Side-chain replacements in a minibinder against a GIY-YIG domain-containing protein

Target, a GIY-YIG domain-containing protein: MFYVYVLKSKKDEKLYIGYTNDLKRRIQEHNSAHTRSIKSRLPFTLVYYEAYHSLQDARIREERLKQFKNSYTELKKRIRHSLNEI

Starting binder: QTEEERRRERRRRRIRAAFERAAERIRRRHGGEPPRARDIEVEPGDIIIVTLAGVPSYSMFVELFDAIEAAA

In silico complex, binder last:
Amino acid sequence: MFYVYVLKSKKDEKLYIGYTNDLKRRIQEHNSAHTRSIKSRLPFTLVYYEAYHSLQDARIREERLKQFKNSYTELKKRIRHSLNEI
Amino acid sequence: QTEEERRRERRRRRIRAAFERAAERIRRRHGGEPPRARDIEVEPGDIIIVTLAGVPSYSMFVELFDAIEAAA
Repeated sequence: MFYVYVLKSKKDEKLYIGYTNDLKRRIQEHNSAHTRSIKSRLPFTLVYYEAYHSLQDARIREERLKQFKNSYTELKKRIRHSLNEI
Repeated sequence: QTEEERRRERRRRRIRAAFERAAERIRRRHGGEPPRARDIEVEPGDIIIVTLAGVPSYSMFVELFDAIEAAA
């Protein structure tokens, strides 16, 4: 299984979007000192994920979320209530 | 409604039930508000979508995630 996931930074309230084949390890890595690019934004909360059978489908989805404002806007609408809680 | 739609609906219900059992175990162990999945959807192509709320720790996430994966 391949995962497209969305984290919310408690520090800046902004989202982080990624993909992985090991969601548990990746979440742990994001919330540790090991991920330098996101260390200044800790802590992160997982708010959303999509599970794909195909790696290619997961990569395409993640790219579209990062590159296309309307895809990102539609995602934010779907998870609006989760974004407003804790 | 097609047979594929009914199959996806049964799968969605199975995943939801597994999540709720795991969330209840967490609630009993830690107290407070239980973790919730706001959306659990099964889309064409066996795509599973999960929107979480109230998942406060990594250990709770792992328990919920393992329950979803086992039911998927």

All complexes described here were modelled, and the binding outcomes are predictions drawn from them, not measurements.

Round 1. Ile47Ala + Ala53Thr + Tyr58Ser + Ile68Leu gave a large predicted loss against the starting binder, which remained the reference. Binder Ile47, on the second strand, had rested against target Tyr52. Binder Tyr58, on the second helix, had covered target Lys24, Ile27 and Gln28 and hydrogen-bonded to the Lys24 backbone. Shortening both probably removed useful surface, but the variant could not be placed reliably on the target.

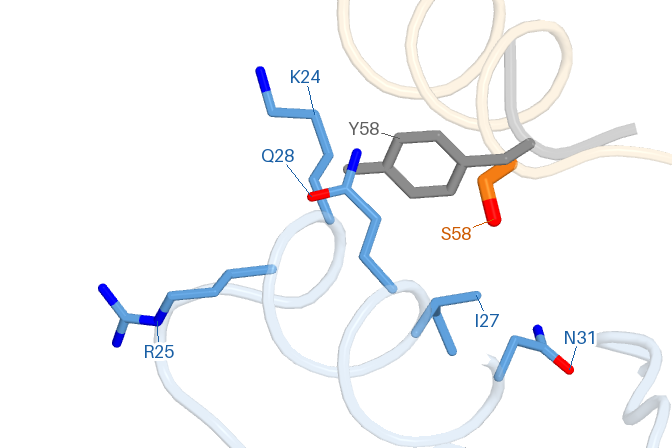
Tyr58Ser near target Lys24, Ile27 and Gln28, with the old side chain gray, the new one orange and target residues blue. Dashes in these pictures mark polar contacts in a single prediction; only those that persist from model to model count as bonds in the text.

Round 2. Ile49Met + Val50Trp ranked lower than the reference. Binder Met49 kept the contacts with target Tyr48 and Glu50. Binder Trp50 still touched and hydrogen-bonded to target Tyr49, but the valine's backbone-to-backbone bond was gone. The bulky ring may have fitted poorly where the binder and target strands paired.

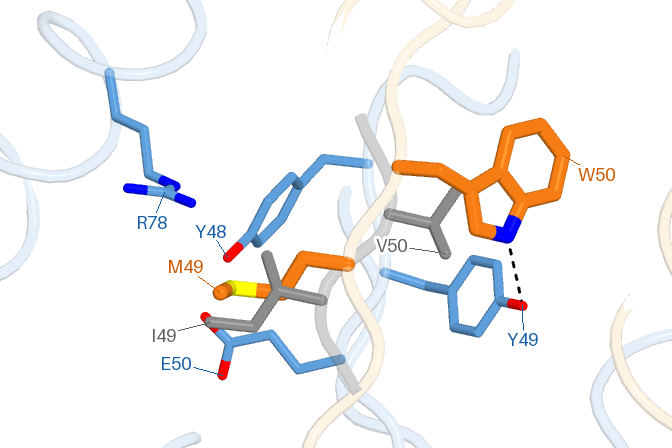
Ile49Met + Val50Trp beside target Tyr48, Tyr49 and Glu50.

Round 3. Ile48Ser + Leu52Phe + Gly54Val + Glu69Tyr was predicted to be severely damaging. In the reference, the backbone of binder Ile48 paired with target Ala51, while binder Leu52 paired with target Val47 and leaned on Leu46. Binder Glu69 hydrogen-bonded to target Tyr3. No credible complex emerged for the variant, so the damage could not be traced to one replacement.

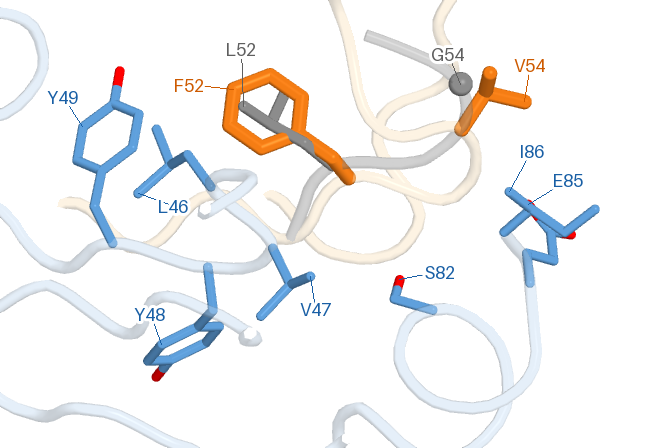
Leu52Phe + Gly54Val near target Leu46, Val47, Ser82 and Ile86.

Round 4. Arg38Glu + Thr51Ala brought a predicted gain and became the reference. Binder position 38, on the first strand, gave up a salt bridge to target Glu85 but now met Ser82 as well as His81. Binder Ala51 kept its contact with target Ile79 and released Tyr48. Nearby, binder Asp39 gained a salt bridge to target Arg78. The two smaller side chains may have let the strands settle more comfortably against this target helix.

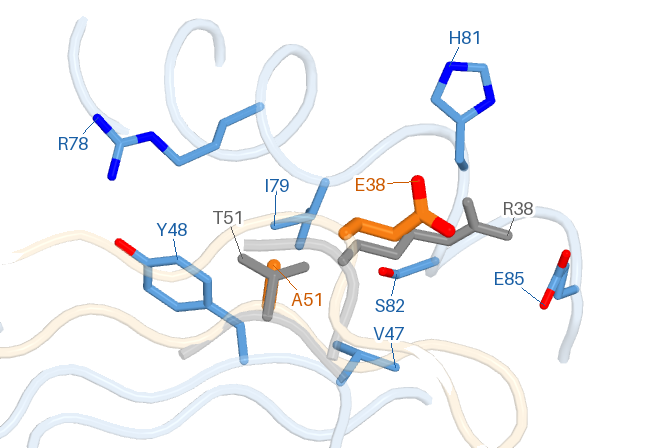
Arg38Glu + Thr51Ala with target Tyr48, Ile79, His81, Ser82 and Glu85.

Round 5. With Leu52Arg + Tyr58Leu, the design ranked far lower, and its position on the target became uncertain. Binder Leu52 had made backbone hydrogen bonds to target Val47 and Ser82, and a long, charged side chain may have unsettled that stretch. Leucine at binder position 58 also lacked the hydroxyl needed to reach the backbone of target Lys24.

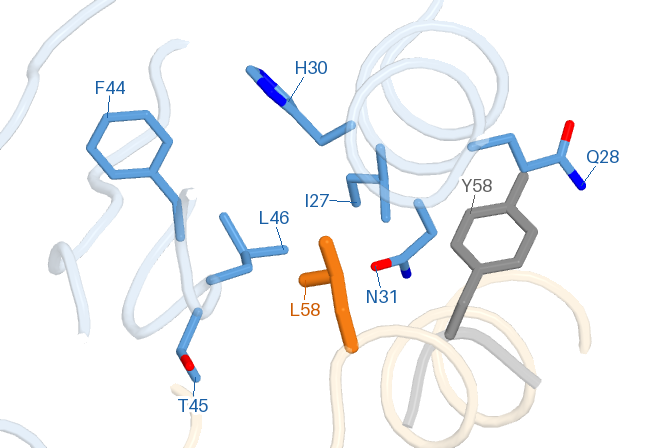
Tyr58Leu near target Ile27, Gln28, Asn31 and Leu46.

Round 6. Ala51Thr + Tyr58Phe led to a predicted loss. Binder Phe58 still covered target Lys24, Ile27 and Gln28, but without the hydrogen bond. The restored threonine again touched target Tyr48, while binder Glu38 and Ala53 lost their contacts with target Ser82. Either the missing hydroxyl or this partial reversal of round 4 could have been responsible.

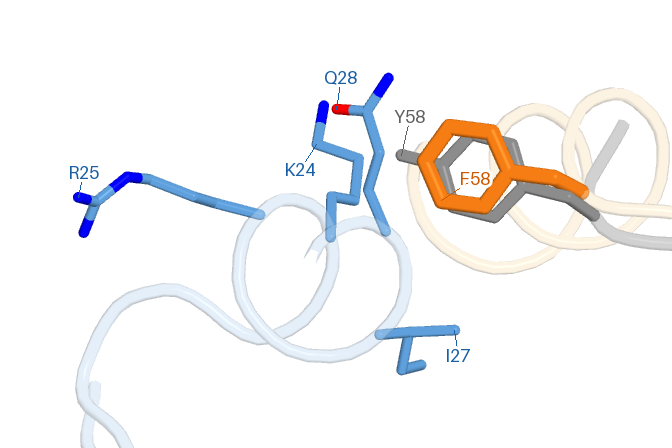
Tyr58Phe beside target Lys24, Ile27 and Gln28.

Round 7. Ile47Val + Ile49Thr + Val55Glu + Val62Ala was predicted to be advantageous, and all four replacements were carried forward. In the binder's loop, Val55 had only grazed target Thr45, whereas Glu55 formed salt bridges with target Lys8 and Lys10. Binder Thr49 lay against target Tyr48 and Glu50 and hydrogen-bonded to Arg78, which also gained a salt bridge from binder Glu43. Binder Val47 stayed on target Tyr52, while binder Ala62 largely withdrew from target Lys24. Better pairing with the target's positive charges was a plausible source of the gain.

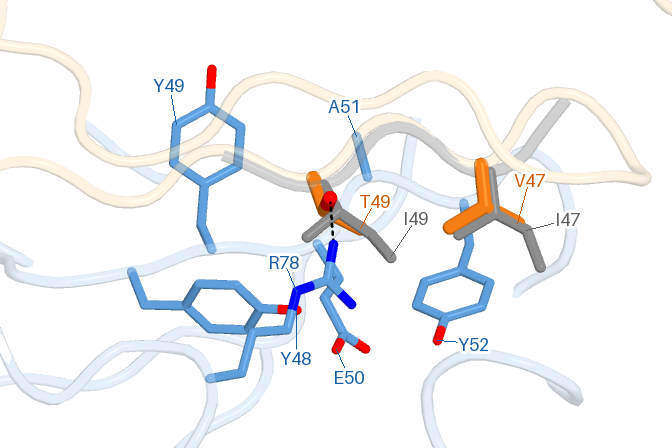
Ile49Thr + Ile47Val with target Tyr48, Glu50, Tyr52 and Arg78.

Round 8. Asp39Ser + Ala53Glu ranked higher and took over as the reference. Binder Ala53 had scarcely reached target Ser82, and the longer glutamate now lay against target His81. That contact may have helped, but target Arg78 lost its bonds to binder residues 39 and 49, and binder Glu55 came close to the like-charged target Glu13. The contacts alone did not explain the net gain.

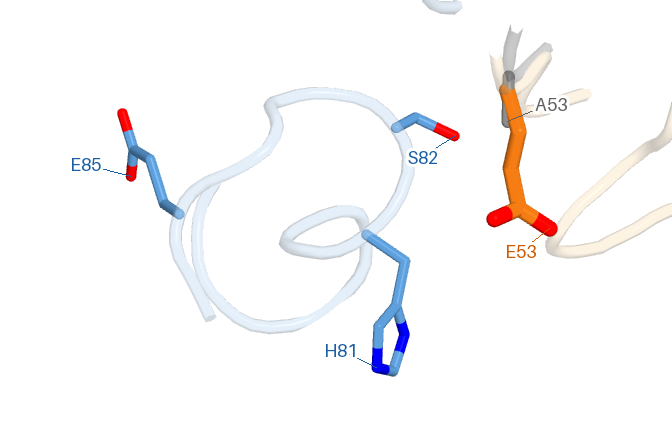
Ala53Glu near target His81, Ser82 and Glu85.

Round 9. Glu38Arg + Val47Thr produced a large predicted loss. Binder Glu38 had by now nestled against target Ile79 and His81, hydrogen-bonding to His81 and Ser82, including their backbones. Arginine only brushed this segment, and binder Ala51 and Glu53 lost their contacts with it too. Binder Thr47 still touched target Tyr52, so suspicion fell mainly on the missing carboxylate, a hydrogen-bond acceptor that the arginine side chain could not imitate.

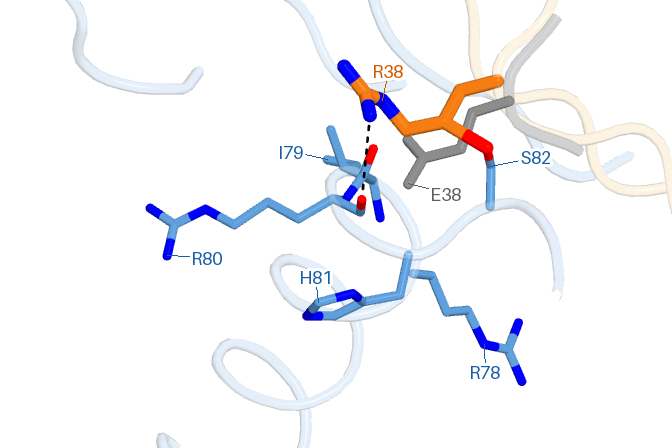
Glu38Arg beside the target segment from Arg78 to Ser82.

Round 10. Glu38Arg + Glu55Ser was predicted to be damaging. This time binder Arg38 stayed against target His81, but the glutamate's hydrogen bonds were again absent. Binder Ser55 kept touching target Thr45 while forfeiting the salt bridge to Lys8. Both acids had made polar contacts, and their shares in the loss could not be separated.

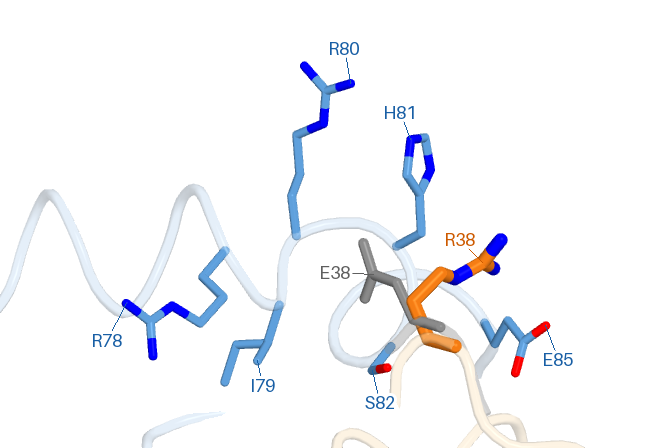
Glu38Arg with target Ile79, His81, Ser82 and Glu85.

Round 11. Leu52Asn + Phe61Met ranked far below the reference and yielded no dependable complex. Binder Phe61, on the second helix, had sat against target Leu23, Lys24, Ile27 and Leu46. A flexible methionine may have covered this largely nonpolar patch less well than the ring, while a polar asparagine at binder position 52 may have disturbed the neighbouring strand pairing.

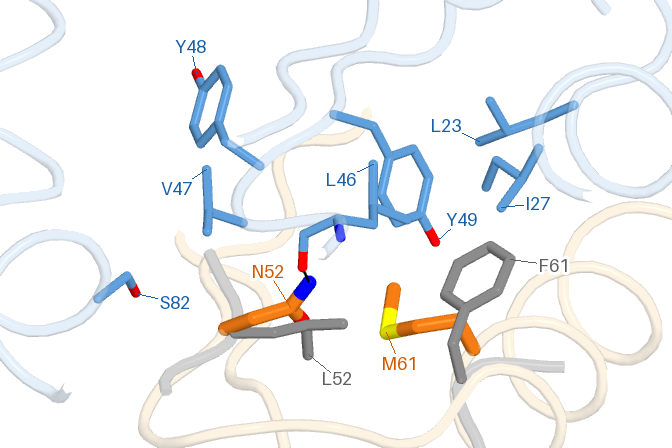
Phe61Met + Leu52Asn near target Leu23, Ile27, Leu46 and Val47.

Round 12. For Val50Tyr + Pro56Leu, the prediction was a loss. Binder Tyr50 preserved both backbone pairing and packing with target Tyr49, and binder position 56 remained marginal to the interface. Its neighbour Glu55, however, lost touch with target Lys8 and Thr45. Removing the rigid proline may have reshaped the loop, outweighing new packing by binder Leu52 and Glu53.

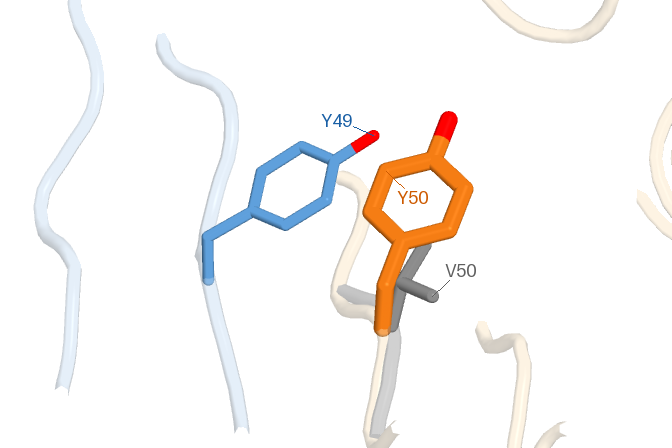
Val50Tyr beside target Tyr49.

Round 13. Glu53Leu + Tyr58Thr was predicted to be tolerated, ranking about level with the reference, which was retained. Binder Leu53 touched target His81 and Ser82. Binder Thr58 exchanged the tyrosine's contacts for a hydrogen bond to target Asn31, and the backbone of binder Pro56 gained one to target Thr45. Neither the acid nor the ring was therefore indispensable, perhaps because the new contacts compensated.

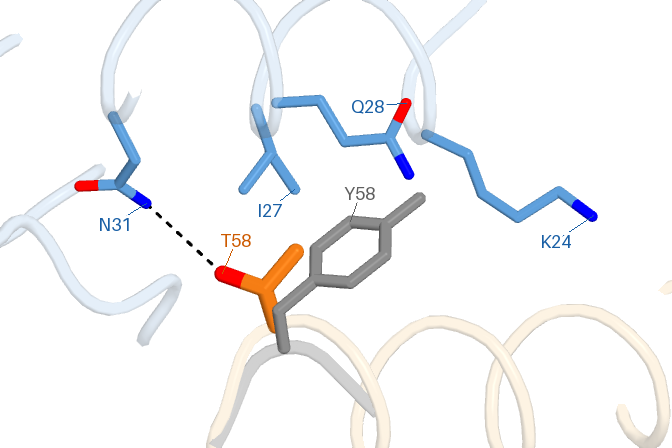
Tyr58Thr with target Lys24, Ile27, Gln28 and Asn31.

Round 14. Val47Met + Asp66Gln resulted in a large predicted loss, with no trustworthy placement of the binder. Binder Asp66 had formed a salt bridge with target Lys24, which neutral glutamine could not reproduce. At binder position 47, methionine may have suited target Tyr52 less well than the branched valine or isoleucine. Either change could have mattered.

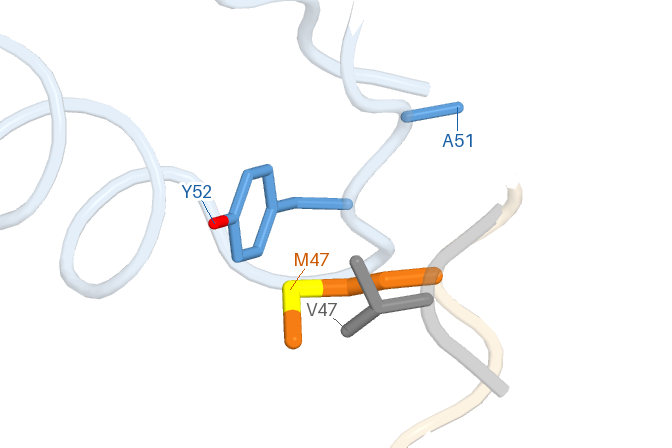
Val47Met near target Ala51 and Tyr52, with the variant laid onto the reference's pose.

Round 15. Glu38Tyr + Gly45Asp + Ile48Val + Ala62Leu ranked much lower. Binder Tyr38 still lay against target Ile79 and His81 but made none of the glutamate's hydrogen bonds. Elsewhere in the binder, Asp45 stayed peripheral, Val48 kept its backbone pairing, and Leu62 gained a contact with target Lys24 as binder Tyr58 lost one. The vanished hydrogen bonds were the likeliest cause, suggesting that packing alone was a poor substitute for them.

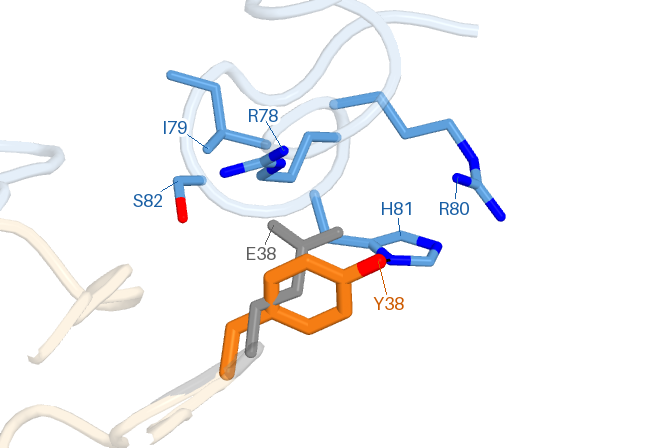
Glu38Tyr beside target Ile79, His81 and Ser82.

Round 16. Glu38Tyr + Ile68Thr was predicted to be strongly damaging, and no reliable binding arrangement was found. The carboxylate that had engaged target His81 and Ser82 was again removed. Binder Ile68 had hardly touched target Tyr49, although threonine, which is more polar and a poor helix former, might have weakened the binder's own fold.

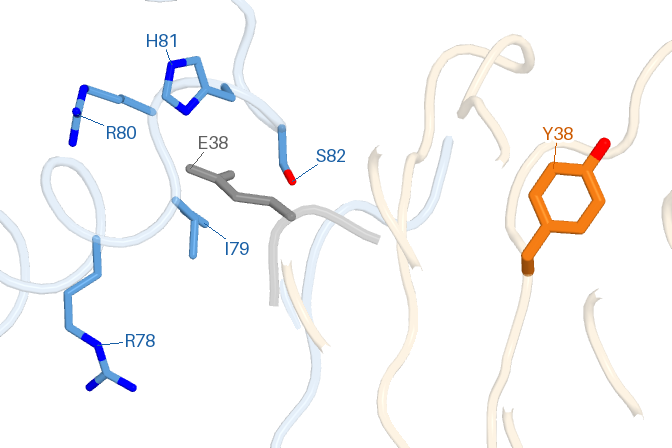
Glu38Tyr near target Arg78 to Ser82, with the variant superimposed on the reference's pose.

Round 17. Leu52Pro + Phe61Thr gave a heavy predicted loss and left the complex poorly defined. Proline has no backbone amide hydrogen and fits strands badly, so it probably disrupted pairing with target Val47. Threonine offered much less nonpolar surface than phenylalanine to target Leu23, Ile27 and Leu46. As in round 11, the two effects were inseparable.

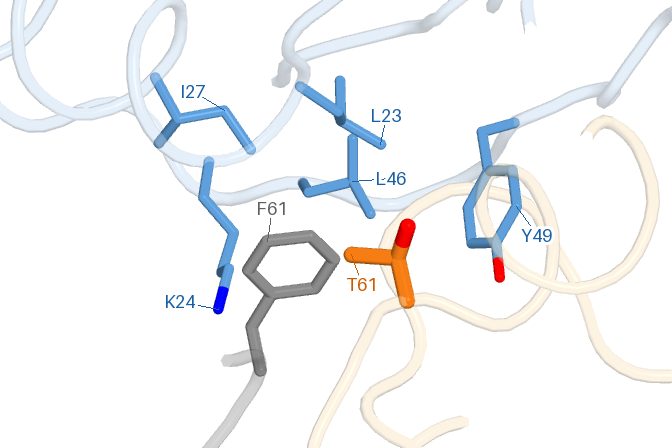
Phe61Thr near target Leu23, Lys24, Ile27 and Leu46, with the variant placed in the reference's pose.

The best design was the reference established in round 8, which ranked far above the start and had a confidently predicted interface. It carried Arg38Glu + Asp39Ser + Ile47Val + Ile49Thr + Thr51Ala + Ala53Glu + Val55Glu + Val62Ala.

Final binder: QTEEERRRERRRRRIRAAFERAAERIRRRHGGEPPRAESIEVEPGDVITVALEGEPSYSMFAELFDAIEAAA

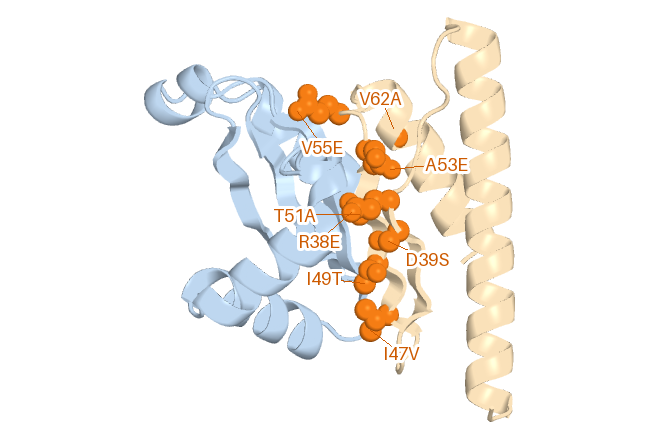
The final complex, with the target pale blue, the binder pale orange and side chains that differ from the start as orange spheres.

The predictions favored a binder strand whose backbone at positions 48, 50 and 52 paired with target Ala51, Tyr49 and Val47. Along it, the binder did best with compact side chains (Val47, Thr49, Val50 and Ala51), together with Ile48 and Leu52. On the binder's helix, aromatic Phe61 and Phe65 covered the patch around target Leu23, while acidic Asp66 and Glu69 engaged target Lys24 and Tyr3.

At the edges, the predictions favored binder glutamates: at 38 for hydrogen bonds to target His81 and Ser82, at 43 for target Arg78, and at 55 for target Lys8. Binder positions 53 and 58 allowed some latitude, accepting leucine and threonine together. The choices to avoid in the binder were arginine or tyrosine at 38, large aromatics at 50, and replacement of Leu52 or Phe61, with a more tentative caution against neutralizing Asp66. Every round combined replacements, so these preferences remain inferences about the individual positions.